# Mutating a nanobody against UPF0235 protein COT27_02950

The target is UPF0235 protein COT27_02950, from the Patescibacteria group: MTINVKVKTKARENKIKKISANEYSIKTTAVPEKGKANKAIIKILAEELGVAKSRMRIVNGEKSRNKVMEIV

The starting nanobody, numbered sequentially rather than by an antibody scheme: QVQLQESGGGLVQAGGSLRLSCAASGITLNNLVAAWYRQTPGKQRERIAIILRGGNTFYVDSVKGRFTISRDDAKNTMYLQMNSLIPEDTAVYYCNLARDYGDSAEEFWGRGTQVTVSS

The predicted pose of the binder on its target:
Amino acid sequence: MTINVKVKTKARENKIKKISANEYSIKTTAVPEKGKANKAIIKILAEELGVAKSRMRIVNGEKSRNKVMEIV
Amino acid sequence: QVQLQESGGGLVQAGGSLRLSCAASGITLNNLVAAWYRQTPGKQRERIAIILRGGNTFYVDSVKGRFTISRDDAKNTMYLQMNSLIPEDTAVYYCNLARDYGDSAEEFWGRGTQVTVSS
């Protein structure tokens, strides 16, 4: 069970938008440095979906603006 | 005490449909993560459908387009509508509810209901 996420780092604000059933767009104020943006994206998505952060894992595109997230 | 009771399983011909129900007591469904799992002999239990607290649904590829998870908050019941059934869908089906806390979850399971799809 996967979700595609398009990411913009260093944004003015944290924001999430549902594009389709399996696709989200996330803006984060976090910088694209080692794990910071990824941690912010996990938190933002988990809050939007109403799940624990431990249910969200990046399975593809860890260093990419186009990520594949798994619901654990 | 929390109890989950599955119903709607049984024997069905290939191409047929079944609707599984999972009635919850001792817990309110509408703030939970709910899922259906299935298990075939000799294999690990597989999560096939999930509905999140916000109502978003997700499926594994093998059932996408054929199965629909839903819930009725007034009846405190979760459903799995299974259409276009094939013999490979033969399994024990389990309902699962989870109350998510920060980094952990409290999970509840049904006893399972057998679905058998004959050719």
């Amino acid at each position: 069970m996967t979700i595609n996420v398009k990411v913009k780092t260093k944004a003015r604000e944290n924001k999430i938008k549902k594009i389709s059933a399996n696709e989200y767009s996330i803006k984060t104020t976090a910088v694209p440095e080692k794990g910071k943006a990824n941690k912010a994206i996990i938190k933002i998505l988990a809050e939007e979906l109403g799940v624990a952060k431990s249910r969200m894992r990046i399975v593809n595109g860890e260093k990419s603006r186009n990520k594949v997230m798994e619901i654990v | 005490q929390v109890q989950l009771q599955e119903s709607g399983g049984g024997l069905v011909q290939a191409g047929g449909s079944l609707r599984l129900s999972c009635a919850a007591s001792g817990i309110t469904l509408n703030n939970l993560v709910a899922a259906w799992y299935r298990q075939t002999p000799g294999k690990q239990r597989e999560r096939i459908a999930i509905i999140l607290r916000g109502g978003n649904t997700f499926y594994v590829d093998s059932v996408k387009g054929r199965f629909t998870i839903s819930r009725d908050d007034a009846k405190n019941t979760m459903y799995l509508q299974m259409n276009s059934l094939i013999p490979e869908d033969t399994a024990v089906y389990y309902c699962n509810l989870a109350r998510d806390y920060g980094d952990s979850a409290e999970e509840f399971w049904g006893r399972g209901t057998q679905v058998t799809v004959s050719s």

All structures and outcomes here are computed predictions, and none has been tested in the laboratory.

## Round 1: A98V

Ala98, in the binder's CDR3, only grazes the target's Arg55. Does a larger valine make more of that contact?

The mutation is predicted to be harmful, and the variant cannot be placed reliably on the target. There may be too little room for a branched side chain. The starting design remains the parent, the best design so far and the basis for each new variant.

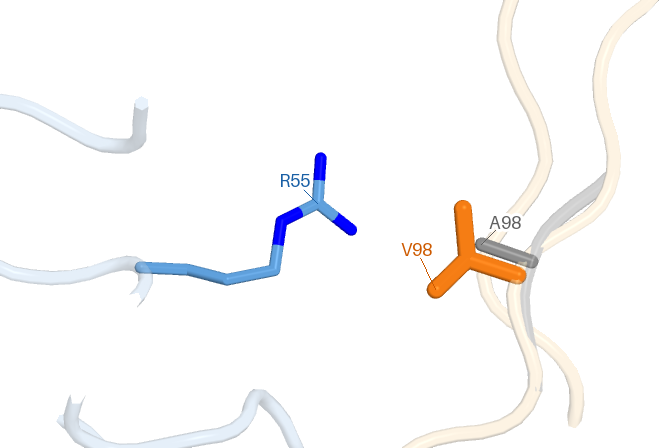
A98V near the target's Arg55, with the old side chain in gray, the new one in orange and target residues in blue. In every panel, a dashed line is a polar contact in that particular model; the discussion ignores those that don't recur across predictions.

## Round 2: F58L and D100F

The binder's Phe58, in CDR2, rests on the target's Met1, Ile3 and Ile71. Asp100, in CDR3, lies against the target's Ala52 and Arg55, forming a salt bridge with the latter. What happens with leucine at 58 and phenylalanine at 100?

The pair ranks worse. Leu58 trades Ile71 for Asn22, while Phe100 covers Gly50, Val51 and Ala52 but cannot form the salt bridge. Either loss could be responsible.

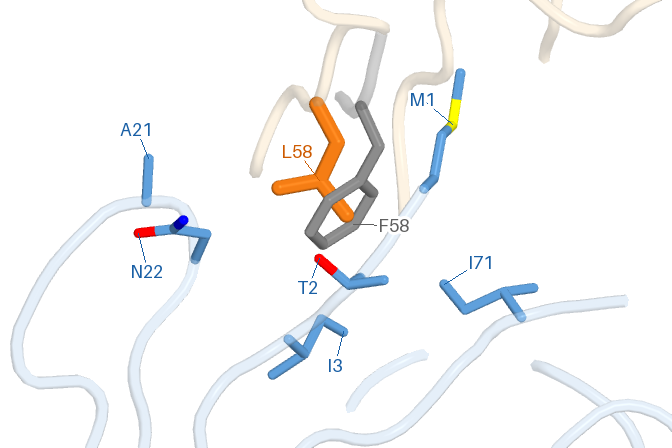
F58L among the target's Met1, Ile3, Asn22 and Ile71.

## Round 3: V33T and S104L

The binder's Val33, in CDR1, brushes the target's Val51, and Ser104, in CDR3, brushes its Ser54. How do a polar threonine and a hydrophobic leucine fare in their places?

This variant is expected to be a weaker binder. Both new residues make only glancing contacts. The binder's Asp103 gains a backbone hydrogen bond to Ser54, but Asp100 stops packing against Arg55, which may matter more.

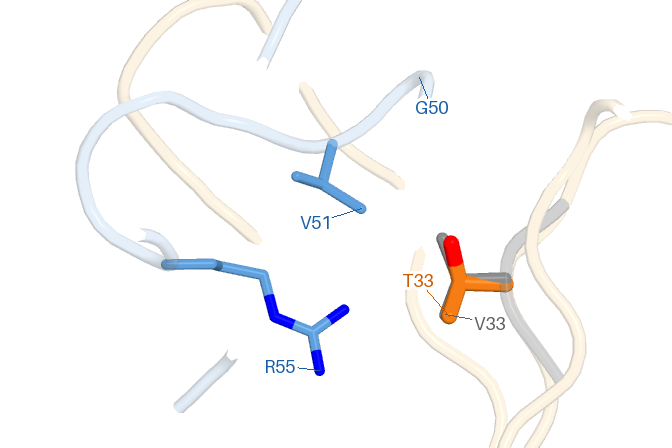
V33T beside the target's Gly50, Val51 and Arg55.

## Round 4: S104N

The binder's Ser104 has just that faint contact with the target's Ser54. Is asparagine, also polar but somewhat larger, a suitable substitute?

It is predicted to be very harmful, leaving no dependable model of the complex. So slight a contact does not explain the result, though the shape of CDR3 might be involved.

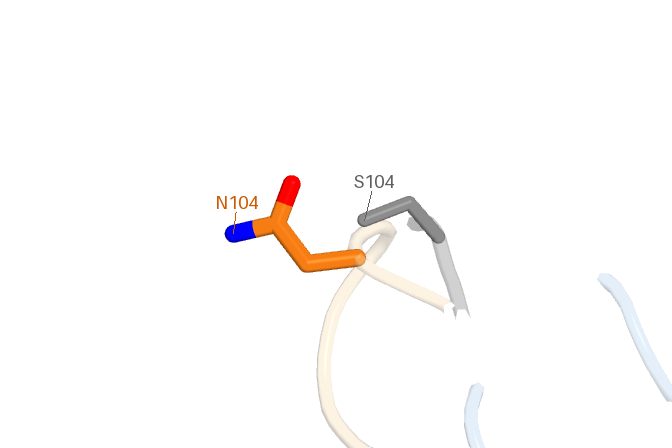
S104N, with the variant overlaid on the parent and no target residue near enough to draw.

## Round 5: D100R

The binder's Asp100 touches the target's Ala52 and pairs with its Arg55. What does reversing the charge do?

The variant is predicted to bind more weakly, and its position becomes uncertain. A likely reason is that an attraction to Arg55 gives way to repulsion between two arginines.

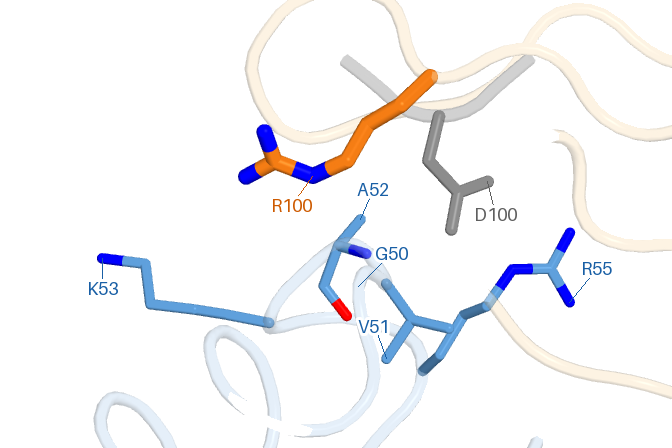
D100R overlaid on the parent, near the target's Ala52, Lys53 and Arg55.

## Round 6: D100T

Threonine is neutral and close to aspartate in size. Can it stand in for the binder's Asp100 against the target's Ala52 and Arg55?

It ranks far worse, with no convincing docked arrangement. All three replacements tried here remove the negative charge, which suggests that the salt bridge itself matters.

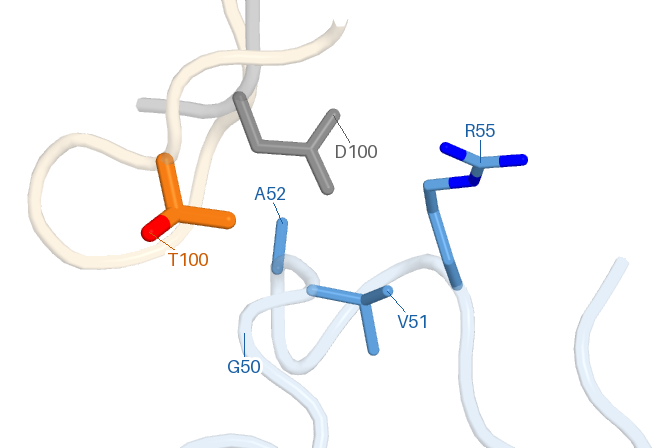
D100T near the target's Ala52 and Arg55.

## Round 7: L52M and F58Y

In CDR2, Leu52 sits against the target's Leu49 and Val51, and Phe58 against Met1, Ile3 and Ile71. How does the interface respond to a flexible methionine at 52 and an added hydroxyl at 58?

Together they are predicted to destabilize the complex greatly, and no trustworthy placement emerges. Both alter hydrophobic contacts that may depend on exact shape, but this round cannot separate their effects.

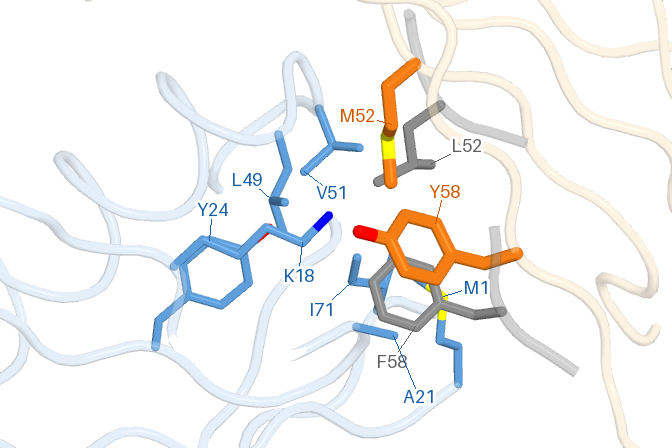
L52M and F58Y with the target's Met1, Leu49, Val51 and Ile71.

## Round 8: L52Q

The binder's Leu52 meets two nonpolar target side chains, Leu49 and Val51. What if it becomes a polar glutamine?

A weaker binder is expected. The nanobody docks differently, with Gln52 hydrogen bonding to the target's Asn60, Ser64 and the backbone of Asn66. An amide probably suits the original hydrophobic patch poorly, and new bonds elsewhere do not compensate.

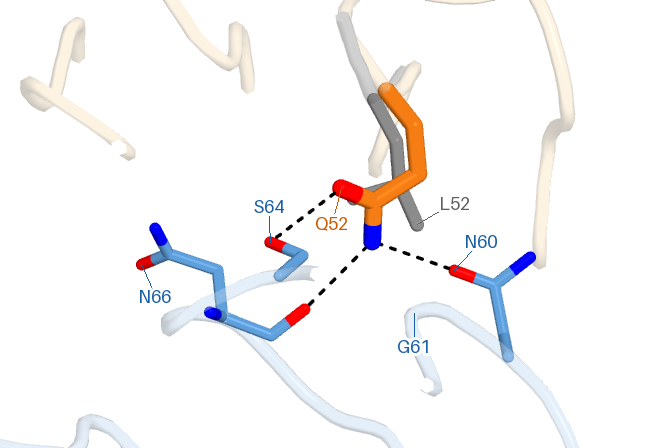
L52Q with variant and parent superimposed, showing the target's Asn60, Ser64 and Asn66.

## Round 9: R53S and Y59N

Arg53, in CDR2, lies against the target's Gly50 and hydrogen bonds to its backbone. The binder's Tyr59 scarcely reaches the target's Met1. What comes of making both smaller and polar?

The combination ranks far worse, and its binding mode is unresolved. Either mutation could be the cause, perhaps through the nanobody's own structure rather than a lost contact.

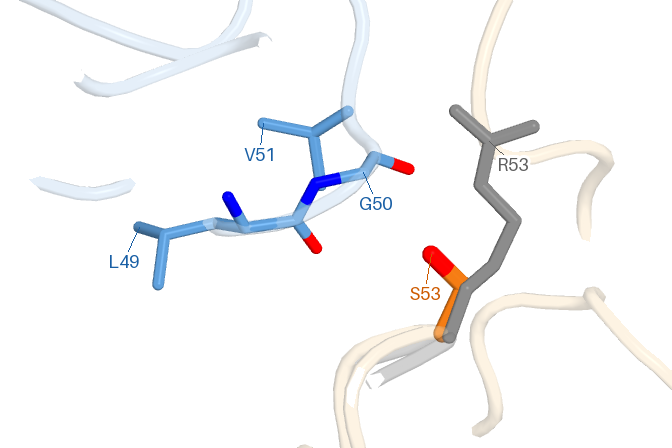
R53S overlaid on the parent, beside the target's Leu49, Gly50 and Val51.

## Round 10: N56E and F58V

Asn56, in CDR2, hydrogen bonds to the target's Lys18 and touches Leu49, while Phe58 covers Met1, Ile3 and Ile71. Do glutamate and valine suit these spots?

Much weaker binding is predicted, without a reliable structure for the complex. Glutamate could in principle pair with Lys18, but it may also bring charge close to Leu49, and valine may be too short to replace the ring.

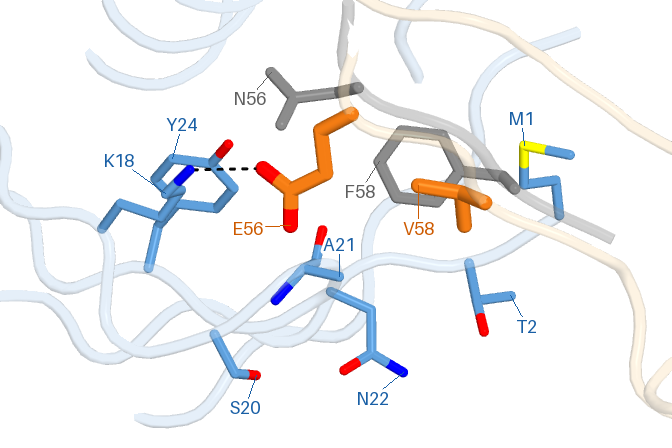
N56E and F58V near the target's Met1, Lys18 and Tyr24.

## Round 11: L52F and R53D

The binder's Leu52 and Arg53 together contact the target's Leu49, Gly50 and Val51. How do an aromatic ring and a negative charge do here?

They are predicted to be very harmful, and the docking is again uncertain. The ring may fit badly, or aspartate may be repelled by the backbone carbonyls where the target's helix ends.

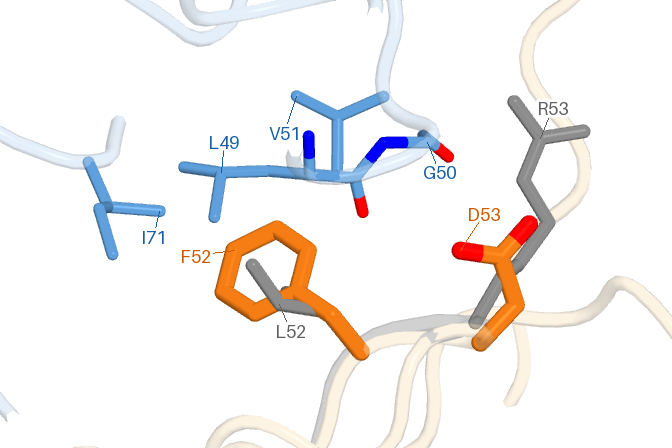
L52F and R53D overlaid on the parent, near the target's Leu49, Gly50, Val51 and Ile71.

## Round 12: G54R and A105S

Gly54, in CDR2, lightly touches the target's Leu49, and Ala105, in CDR3, is just within reach of its Arg55. What do arginine at 54 and serine at 105 bring?

The pair is predicted to stabilize the complex and becomes the parent. Arg54 lies along Leu49 and Gly50 and hydrogen bonds to the backbone of Glu47. Ser105 has no lasting target contact, and the binder's Asn56 loses its bond to Lys18.

A positive side chain should suit this helix end, with its free carbonyls and two glutamates. Arg54 is therefore the likelier contributor, although neither mutation is tested alone.

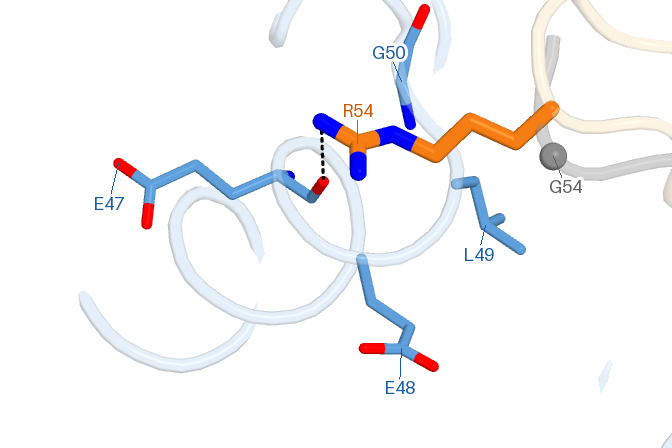
G54R beside the target's Glu47, Glu48, Leu49 and Gly50.

## Round 13: F58Y

In this parent, Phe58 contacts the target's Met1, Ile3, Asn22 and Ile71. What does tyrosine do here on its own?

It ranks far worse. Tyr58 keeps the same partners, but the binder's Val33 loses its packing with Arg55, and Asn56 with Leu49. The hydroxyl may be awkward in this largely nonpolar site and nudge the binder out of place.

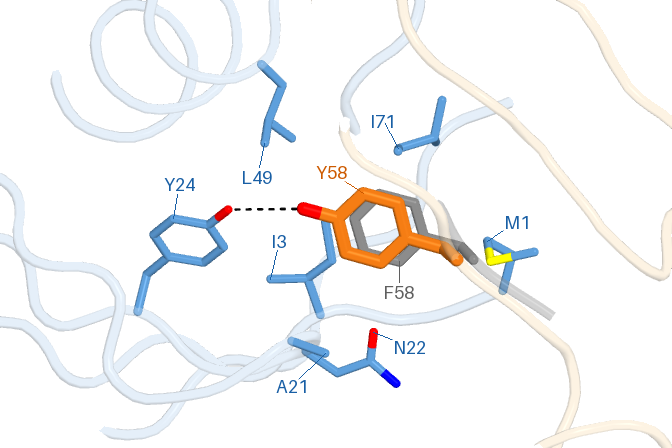
F58Y among the target's Met1, Ile3, Asn22 and Ile71.

## Round 14: R53G

The binder's Arg53 still rests on the target's Gly50 and bonds to its backbone. What happens when the side chain is removed altogether?

The variant is predicted to bind more tightly and takes over as the parent. Gly53 only skims Leu49, Gly50 and Val51, but neighboring Arg54 gains packing with Glu48 and a backbone-to-backbone hydrogen bond with Leu49. With Arg54 present, a second long, positive side chain may simply be in the way.

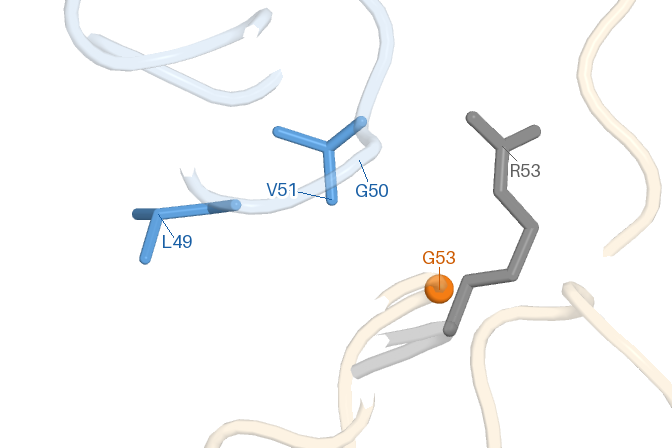
R53G next to the target's Leu49, Gly50 and Val51.

## Round 15: F58Y and Y59A

The binder's Phe58 lies against the target's Met1, Ile3, Asn22 and Ile71, and Tyr59 grazes Met1. How does tyrosine at 58 fare when its neighbor shrinks to alanine?

This is expected to be a much weaker binder. Tyr58 adds contact with Ala21 and a hydrogen bond to its backbone, Gly53 gains a backbone bond with Gly50, and Ala59 still grazes Met1. These gains do not explain the outcome, but it agrees with the earlier F58Y results.

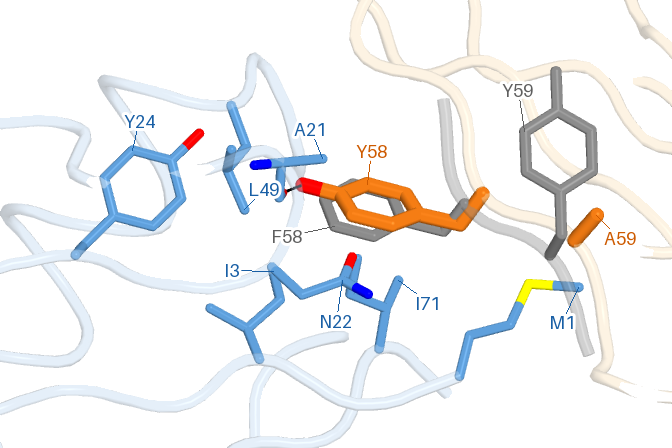
F58Y and Y59A with the target's Met1, Ile3, Ala21 and Ile71.

## Round 16: G53P

The binder's Gly53 makes only light contact with the target's Leu49, Gly50 and Val51. What follows from swapping the most flexible residue for the most rigid?

Proline is predicted to be helpful and is carried forward. Pro53 nestles against Gly50 and Val51, although Arg54 gives up the two contacts it gained in round 14. The compact ring probably adds nonpolar contact without arginine's bulk, and it may steady CDR2.

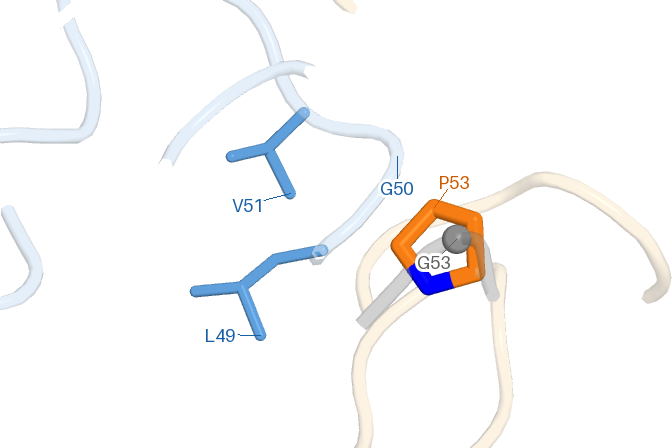
G53P beside the target's Leu49, Gly50 and Val51.

## Round 17: L52F

The binder's Leu52, now next to proline, still meets the target's Leu49 and Val51. Does phenylalanine alone suit this patch?

The variant ranks worse. Phe52 also reaches Ile71, the binder's Phe58 picks up Leu49, and its Arg47 bonds to the backbone of Val72. However, Pro53 loses Val51, so the larger ring may gain its contacts by displacing its neighbor.

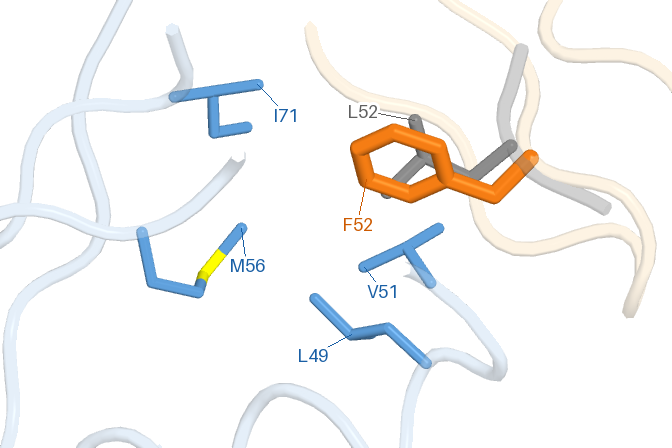
L52F among the target's Leu49, Val51 and Ile71.

## Round 18: F58L and S104N

The binder's Phe58 touches the target's Met1, Ile3, Asn22 and Ile71, while Ser104 now has no consistent target contact. How do leucine and asparagine fare in this parent?

They are predicted to destabilize the complex severely. Leu58 keeps the same partners, Asn104 finds none, and Asp100 regains packing with Arg55. But the binder's Arg47 loses Met1, Leu52 loses Val51, and Gly102 loses a backbone hydrogen bond to Ser54. The loosening seems widespread, and either mutation could contribute.

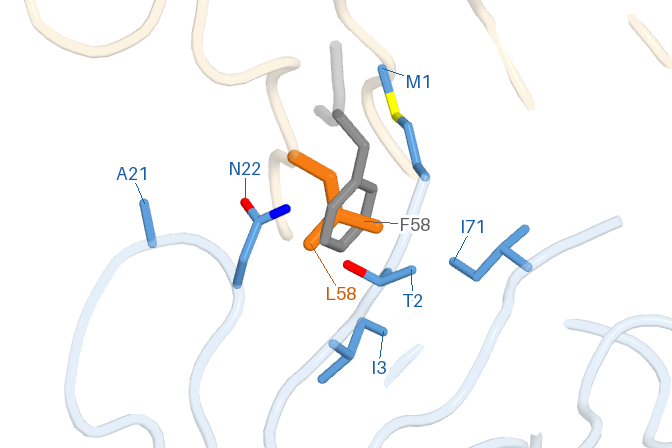
F58L near the target's Met1, Ile3, Asn22 and Ile71.

## What the target asks of a binder

The best design comes from round 16 and carries R53P, G54R and A105S relative to the start. It ranks far better than the starting nanobody, and its interface is predicted with confidence.

Its sequence is: QVQLQESGGGLVQAGGSLRLSCAASGITLNNLVAAWYRQTPGKQRERIAIILPRGNTFYVDSVKGRFTISRDDAKNTMYLQMNSLIPEDTAVYYCNLARDYGDSSEEFWGRGTQVTVSS

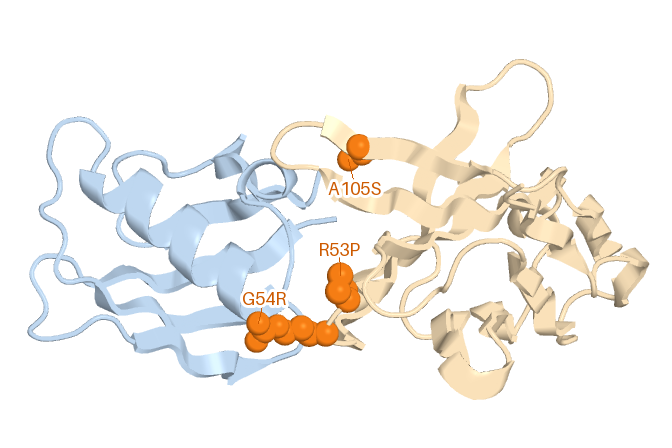
The whole final complex, with the target in pale blue, the binder in pale orange and side chains that differ from the start as orange spheres.

The predictions favor closely fitted hydrophobic side chains in CDR2: Phe58 over the target's Met1, Ile3 and Ile71, and Leu52 against Leu49 and Val51. Every variant that changes either one ranks worse, even when it adds contacts. The binder's Arg47, Ile50 and Val60 also touch Met1, but none is varied.

Where the target's helix runs into Gly50, the predictions favor a compact proline at binder position 53 beside an arginine at 54 that reaches the backbone of Glu47. Opposite the target's Arg55, they favor the negative charge of Asp100. In the best design, Asn56 also hydrogen bonds to the target's Tyr24, and the backbone of Gly102 to its Ser54.

The changes to avoid, on these predictions, are tyrosine at 58, a polar or bulkier residue at 52, and loss of the charge at 100. Valine at 98 and asparagine at 104 are also disfavored, even though those positions make little contact with the target.